# Substitutions in a minibinder against a DUF4298 domain-containing protein

The target was a DUF4298 domain-containing protein from Allobaculum.

Target sequence: MNDFERMSAKREKKMQDLEDLSSQMSQLLDALKAGQDSLSELYDWYFNGNWLADRDYEENHPLPENQSSGIFSEDGLYNLFQTLDEQCEDLRTGLNLWQKLLNPNDSK

Starting minibinder: SESERLLRFAREAVRAARRAGIIKESVEGFYLRHLALAERTGDPAVIRFAVRMTLRKLDEPARRAQ

Computed backbone of the complex, before any changes:
């Protein structure tokens, strides 16, 4: 394989990787839209005092053994929200870099 | 009140951690939002829980920028 063929194969692979990334970004955008009501509901429930009241109730009225109750762990939802918040910040930073690369002559 | 003193202490601890570089700005914002939301409920149990959780997270030395 000559150098032209070798470089062309590398560029083809890079293009395919970017096409895969584009598909993953579309799936993420759809998932973010689909999940925003769930996030809003759980966030409000956790931080408005209702989660704490429901956790106290569950201590005396446990869910059935075959029903998951991880939502009542002391910091499970807290850690999830903090992780999501950090991931959103990291995505914003990374996406800003990508937009600069796609728009190399944009003023700041 | 106890709630006011707890909230003041927790906010000061968060801001001190930010000034010391232990937490980044987004993490400071997350903790302060939780304390503000708890304050809006006016419920001392919710406020005590929010303060306790915030102080515990600040004391987790392996947790950077969580």
């Amino acid at each position: 394989m000559n150098d032209f063929e070798r470089m062309s194969a590398k560029r083809e692979k890079k293009m395919q990787d970017l096409e895969d990334l584009s598909s993953q970004m579309s799936q993420l955008l759809d998932a973010l839209k689909a999940g925003q009501d769930s996030l809003s509901e759980l966030y409000d429930w956790y931080f408005n005092g209702n989660w704490l009241a429901d956790r106290d109730y569950e201590e005396n009225h446990p869910l059935p053994e075959n029903q998951s109750s991880g939502i009542f762990s002391e910091d499970g939802l807290y850690n999830l929200f903090q992780t999501l918040d950090e991931q959103c910040e990291d995505l914003r930073t990374g996406l800003n870099l990508w937009q600069k690369l796609l728009n190399p002559n944009d003023s700041k | 009140s106890e709630s006011e003193r707890l909230l003041r202490f927790a906010r000061e601890a968060v801001r001190a951690a930010r000034r010391a570089g232990i937490i980044k700005e987004s993490v400071e914002g997350f903790y302060l939002r939780h304390l503000a939301l708890a304050e809006r409920t006016g419920d001392p149990a919710v406020i005590r829980f929010a303060v306790r959780m915030t102080l515990r997270k600040l004391d987790e030395p392996a947790r950077r920028a969580q």

All structures and binding outcomes here are computer predictions, not measurements.

## 1. Ser26Arg

Ser26Arg, in the binder's second helix, was predicted to be harmless but brought no gain. Serine had only grazed the target's Asp85 and Glu89, whereas the longer, positively charged arginine formed a salt bridge with Asp85 and lay against Glu89. However, the binder's Arg33 lost its own salt bridge to Asp85, and its Phe30 lost contact with the same residue. One charge pair may simply have replaced another. The starting design remained the current lead.

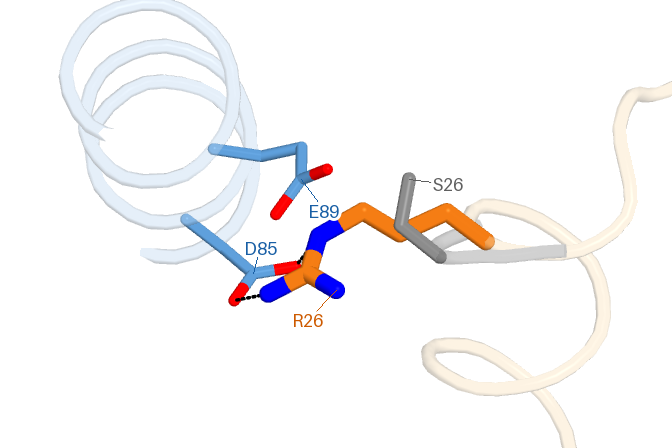
Ser26Arg beside target Asp85 and Glu89, with the old side chain in gray, the new one in orange and target residues in blue. In every panel, a dashed line is a polar contact in that particular model; only those that persist from model to model count as bonds in the text.

## 2. Leu37His and Arg52Tyr

The mutant with Leu37His and Arg52Tyr came out ahead in the prediction. In helix 2, histidine kept leucine's packing against the target's Tyr43 and Phe47 and added a hydrogen bond to Tyr43. In helix 3, tyrosine exchanged arginine's salt bridge to target Glu74 for a hydrogen bond and packing, while the binder's Arg56 settled against target Asp75. Both new rings combine a flat surface with a polar group, which may suit these partners, though their contributions could not be separated. Both were carried forward.

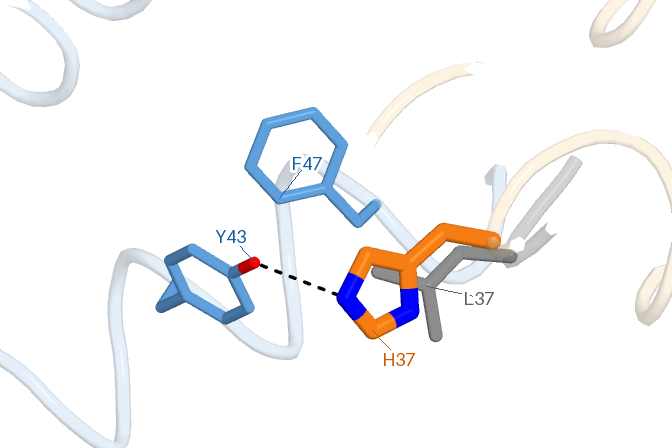
Leu37His with target Tyr43 and Phe47.

## 3. Phe49Ile

Phe49Ile, in helix 3, gave a large predicted loss. The phenylalanine had rested against the target's Trp51, Leu52 and Glu74, and with isoleucine the binder could no longer be placed on the target with confidence. Isoleucine is also hydrophobic, but it is shorter and branches close to the backbone, so it probably could not cover the same surface. Phe49 stayed.

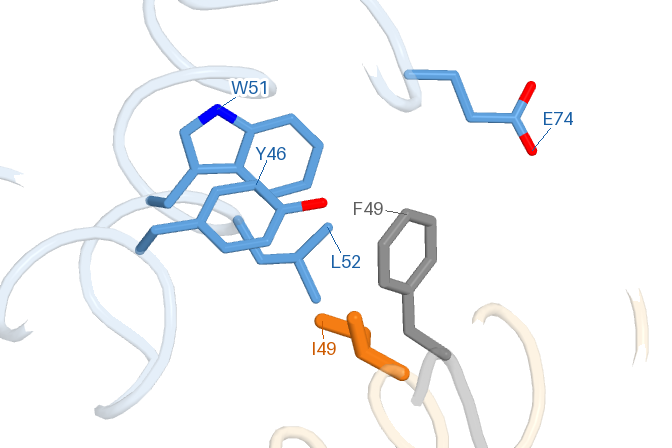
Phe49Ile among target Tyr46, Trp51, Leu52 and Glu74.

## 4. Arg63Phe

The predicted effect of Arg63Phe, near the binder's C-terminus, was neutral. Arginine had packed against and hydrogen-bonded to the target's Gln82 and formed a salt bridge with Glu86. Phenylalanine made no lasting contact. Since losing all of these changed so little, they were probably peripheral to the interface. The current lead kept Arg63.

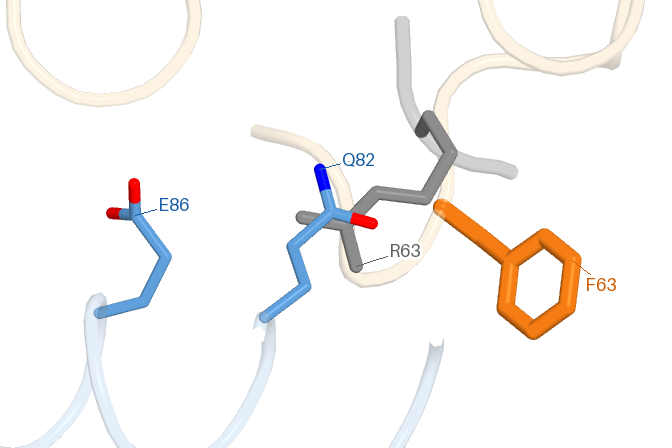
Arg63Phe near target Gln82 and Glu86.

## 5. Val27Ala and Tyr31Lys

Together, Val27Ala and Tyr31Lys in helix 2 were predicted to be helpful. Alanine, like valine, only brushed the target's Gln82 and Glu86. Tyrosine had hydrogen-bonded to Gln82, and the flexible lysine reached both Gln82 and target Tyr78. The binder's Phe30 also gained contact with target Phe47, while its Arg63 lost the salt bridge to Glu86. The extra hydrogen bond is a plausible contributor, but neither substitution was tested alone. This mutant became the current lead.

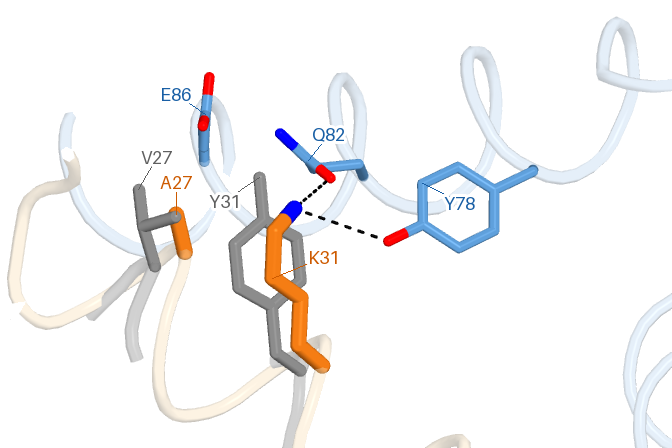
Tyr31Lys and Val27Ala with target Tyr78, Gln82 and Glu86.

## 6. His34Ala

His34Ala, in helix 2, was predicted to be very harmful. The histidine ring had lain against the target's Phe47 and Tyr78, and cutting it back to a methyl group left no reliably modelled binding arrangement. With the surrounding binder residues as they were, the ring apparently supplied packing that nothing else replaced. The substitution was dropped.

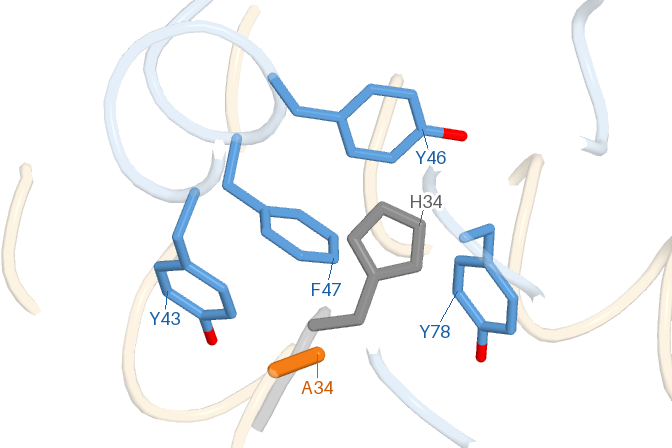
His34Ala among target Tyr43, Tyr46, Phe47 and Tyr78.

## 7. Arg33Asn and Lys57Leu

Arg33Asn with Lys57Leu fell far behind in the prediction. Asparagine in helix 2 gave up arginine's salt bridge to the target's Asp85 and only skimmed Tyr43. Leucine in helix 3 preserved lysine's packing on target Asp75 and Tyr78, but lost the salt bridge to Asp75 and the hydrogen bond to Asn79. The binder's Arg56 also stopped packing on Asp75, and its Glu60 no longer sat near that like charge. Removing two positive charges opposite an acidic surface probably cost the mutant, in unknown shares. Neither substitution was kept.

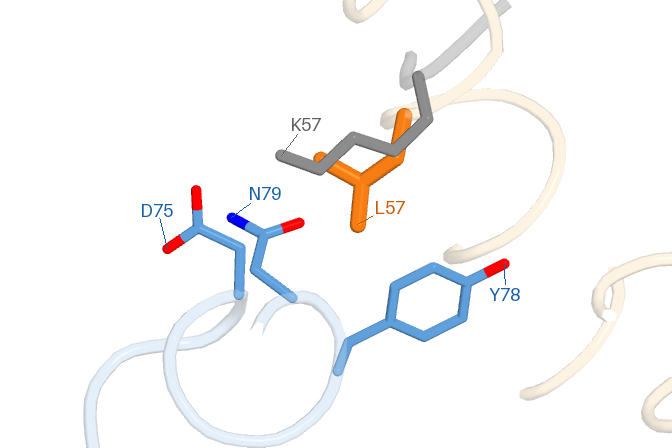
Lys57Leu with target Asp75, Tyr78 and Asn79.

## 8. Ser26Lys

Ser26Lys had a negative predicted effect. Where serine had hardly reached the target's Asp85 and Glu86, lysine formed a salt bridge with Asp85 and packed against it and Glu89. Elsewhere, the binder's Lys31 lost its hydrogen bond to target Gln82, and its Arg56 lost packing on Asp75. Those losses may have outweighed the new charge pair. The current lead was unchanged.

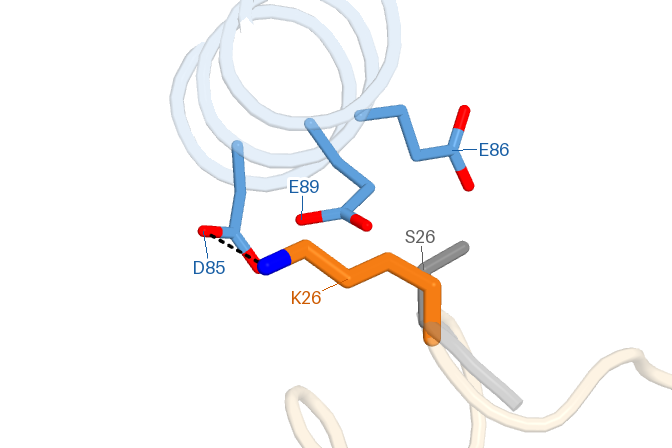
Ser26Lys facing target Asp85, Glu86 and Glu89.

## 9. Ser26Arg, His34Ala and Met53Leu

Combining Ser26Arg, His34Ala and Met53Leu produced a predicted gain. Arg26 again formed a salt bridge with the target's Asp85 and lay on Glu89, this time without costing the binder's Arg33 its bridge. Ala34 touched target Phe47 but no longer Tyr78. In helix 3, Leu53 kept methionine's contact with Tyr78 and let go of Glu74 and Asp75. The binder's Phe30 and Arg56 lost packing on Phe47 and Asp75, respectively.

In earlier leads, Ser26Arg alone had been predicted to be neutral and His34Ala very harmful, so the surrounding residues evidently mattered. Leucine may have allowed a fit that no longer needed the histidine, but it was never tested alone and the contacts did not settle the question. All three substitutions were carried forward.

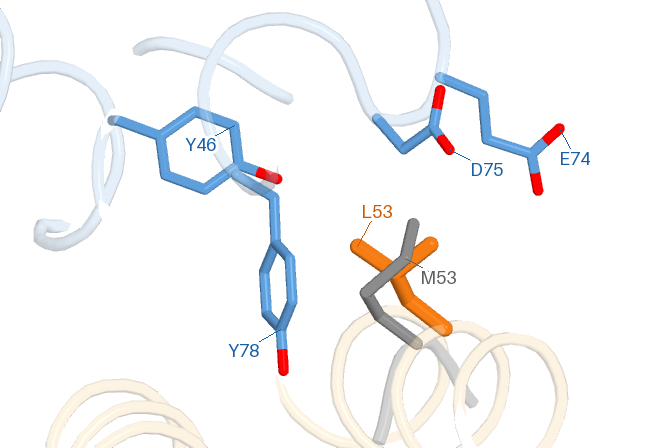
Met53Leu with target Tyr46, Glu74, Asp75 and Tyr78.

## 10. Glu25Pro

Glu25Pro came out ahead in the prediction. Neither residue made a persistent contact with the target, so the contacts offered no explanation. Proline might have steadied the start of helix 2, or removing a negative charge might have helped near an acidic target. Pro25 joined the current lead.

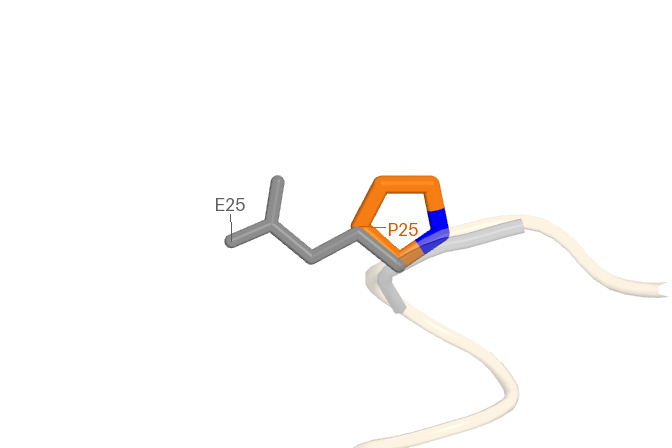
Glu25Pro, with no target residue close enough to be drawn.

## 11. Phe30Met, Ala45Leu and Tyr52Trp

A large predicted loss followed Phe30Met, Ala45Leu and Tyr52Trp. Methionine touched the same target residues as phenylalanine, Tyr78, Phe81 and Gln82, but without a rigid ring. Leu45, like alanine, only grazed target Leu52. Trp52 still packed on target Glu74 but lacked tyrosine's hydrogen bond.

The binder also lost its Lys31 hydrogen bond to Gln82, its Arg33 salt bridge to Asp85 and its Phe49 contact with Glu74. New contacts from binder Arg26 to target Glu89 and from binder Leu53 to target Tyr46 apparently did not compensate. No single substitution could be blamed, and none was kept.

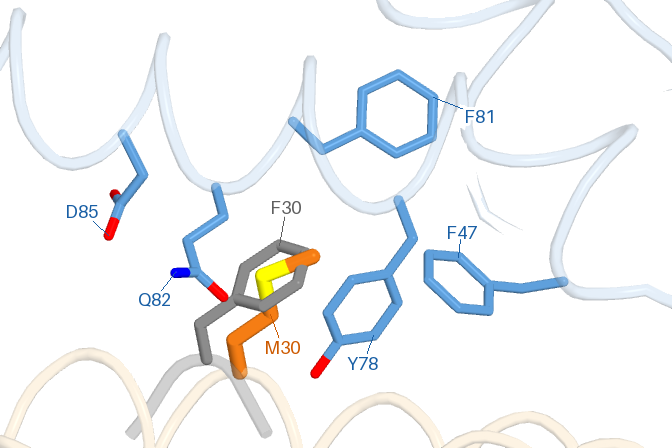
Phe30Met among target Phe47, Tyr78, Phe81, Gln82 and Asp85.

## 12. Phe30Leu and His37Lys

The predicted effect of Phe30Leu with His37Lys was strongly negative. Phe30 had packed on the target's Tyr78, Phe81 and Gln82, while His37 had packed on Tyr43 and Phe47 and hydrogen-bonded to Tyr43. Without these two rings in helix 2, the modelled complex became too uncertain to read new contacts. Aliphatic side chains may have matched this aromatic surface poorly, though either substitution could have been responsible. Both were discarded.

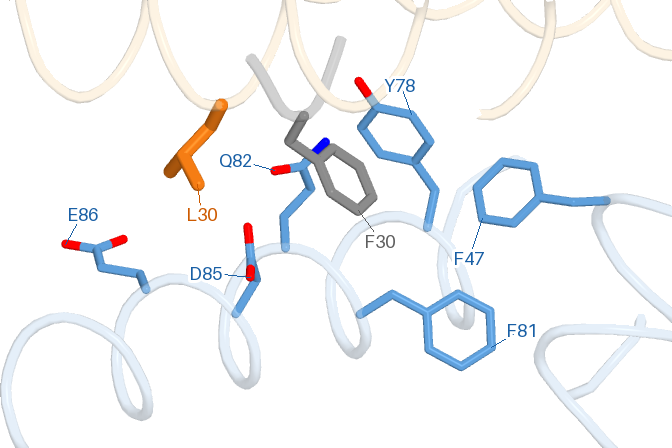
Phe30Leu with target Phe47, Tyr78, Phe81, Gln82, Asp85 and Glu86.

## 13. Phe30Tyr and Phe49Val

Phe30Tyr with Phe49Val was predicted to be very harmful. Tyr30 retained phenylalanine's contacts, reached the target's Phe47 and hydrogen-bonded to the backbone of Tyr78. Val49 kept only target Leu52, losing Trp51 and Glu74. The binder's Leu53 gained contact with Glu74, but its Lys31 lost both hydrogen bonds. The earlier result with isoleucine made Val49 a likely cause, although the tyrosine may also have disturbed neighboring Lys31. Both phenylalanines stayed.

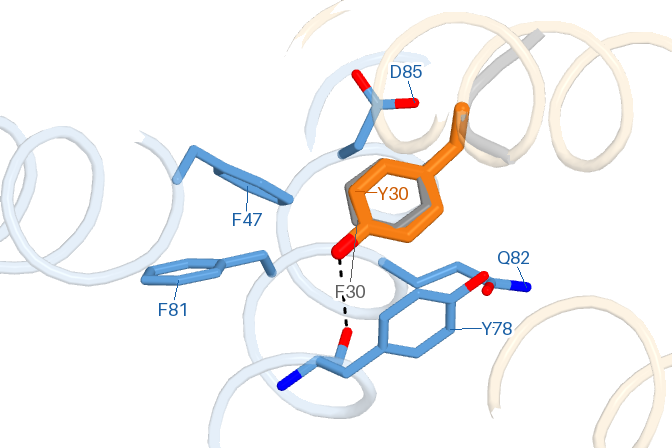
Phe30Tyr with target Phe47, Tyr78, Phe81, Gln82 and Asp85.

## 14. Arg26Asn and Arg56Gln

The mutant carrying Arg26Asn and Arg56Gln came out behind in the prediction. Asn26 replaced the salt bridge to the target's Asp85 with a hydrogen bond and touched Glu86 instead of Glu89. Arg56 had packed against and formed salt bridges with both Glu74 and Asp75 in a target loop, whereas glutamine scarcely reached Glu74. The binder's Phe30 gained contact with Asp85. Neutral amides were probably weaker partners for these carboxylates, and the current lead kept both arginines.

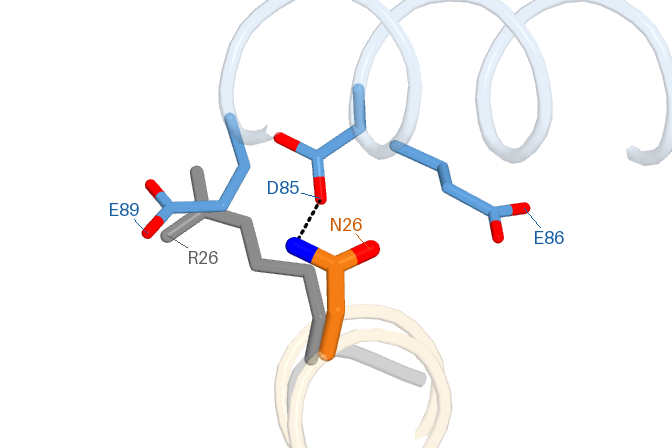
Arg26Asn near target Asp85, Glu86 and Glu89.

## 15. Pro61Ala

Pro61Ala, late in helix 3, was predicted to be helpful. Neither side chain had a stable contact with the target, so any benefit was presumably indirect. Alanine favors helices and restores the backbone NH that proline lacks, which may have made this end of the helix more regular. The mutant became the current lead.

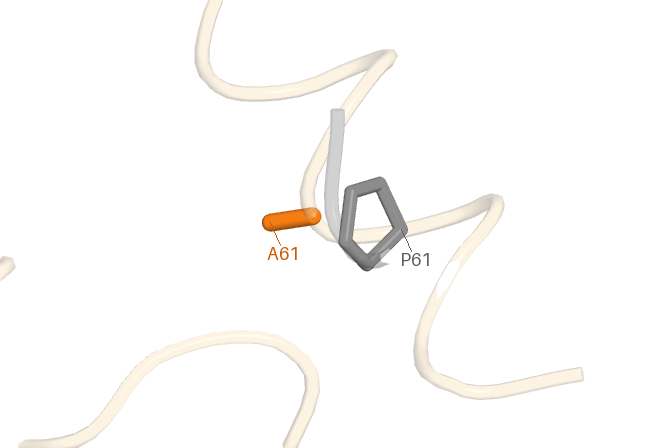
Pro61Ala, with no target residue near enough to be shown.

## 16. Ala34Tyr

Ala34Tyr resulted in a predicted loss. Alanine had touched only the target's Phe47, while tyrosine packed on Tyr46, Phe47 and Tyr78. The binder's Lys57 gained packing on target Asp75, but its Val46 lost contact with target Gly49. Despite the wider contact, the large ring may have shifted a binder that now fitted well with alanine. Ala34 was retained.

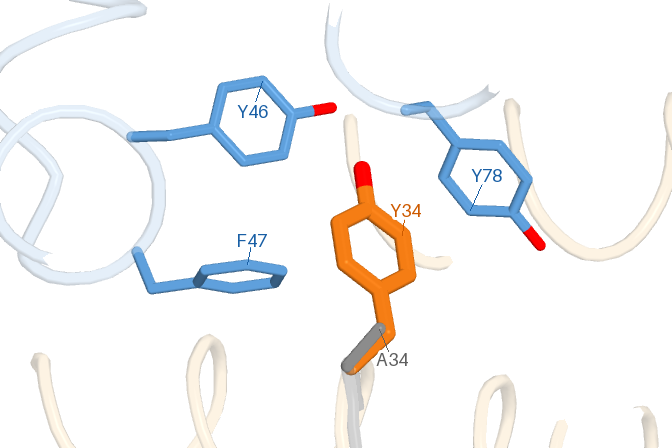
Ala34Tyr with target Tyr46, Phe47 and Tyr78.

## 17. His37Trp

His37Trp had a strongly negative predicted effect. Like histidine, tryptophan packed on the target's Tyr43 and Phe47 and hydrogen-bonded to Tyr43, and the only loss was the packing of binder Arg56 on target Asp75. The contacts did not explain so large a drop, though the bulkier ring may have fitted less well. His37 stayed.

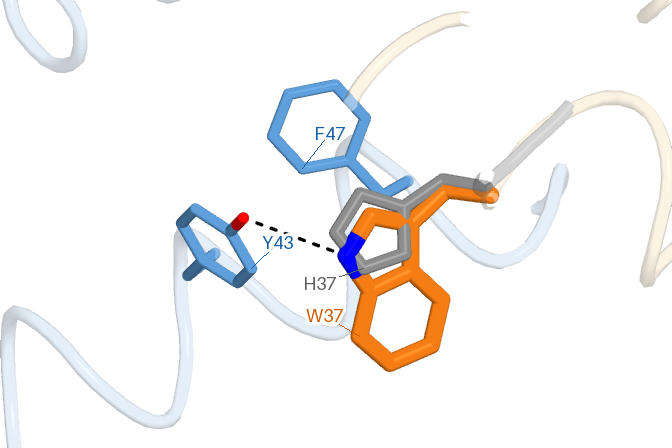
His37Trp against target Tyr43 and Phe47.

## The final design and what the target favors

The best design was mutant 15, which came out far ahead of the start in the prediction and had a confidently modelled interface. It carried Glu25Pro, Ser26Arg, Val27Ala, Tyr31Lys, His34Ala, Leu37His, Arg52Tyr, Met53Leu and Pro61Ala.

Final sequence: SESERLLRFAREAVRAARRAGIIKPRAEGFKLRALAHAERTGDPAVIRFAVYLTLRKLDEAARRAQ

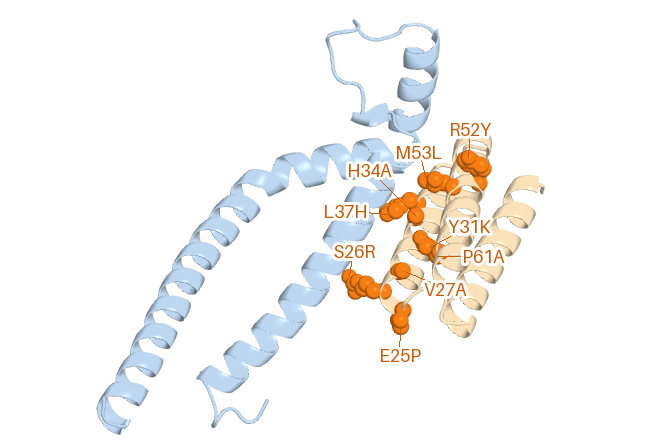
The whole final complex, with the target in pale blue, the binder in pale orange and side chains that differ from the start as orange spheres.

The predictions favored rings of the right size on the target's aromatic surface: binder Phe49 on Trp51 and Leu52, Phe30 on Tyr78 and Phe81, and His37 on Tyr43 and Phe47. The evidence was most direct at positions 49 and 37, since position 30 was only changed alongside others. Between these rings, binder Ala34 and Leu53 were favored in combination with Arg26.

On the target's polar residues, the predictions favored positive charges and hydrogen-bond donors. Binder Arg26 and Arg33 met Asp85, with Arg26 also reaching Glu89. Binder Arg56 and Lys57 engaged the Glu74–Asp75 loop, Tyr52 hydrogen-bonded to Glu74, and Lys31 to Tyr78 and Gln82. Away from the target, proline was preferred at binder position 25 and alanine at 61, while the contacts of Arg63 appeared dispensable.

The predictions argued against small branched side chains at binder position 49, tryptophan at 37, tyrosine or an isolated change to alanine at 34, and removing pairs of positive charges opposite the acidic patches. Added contacts were not enough in themselves, especially when they came at the expense of existing ones.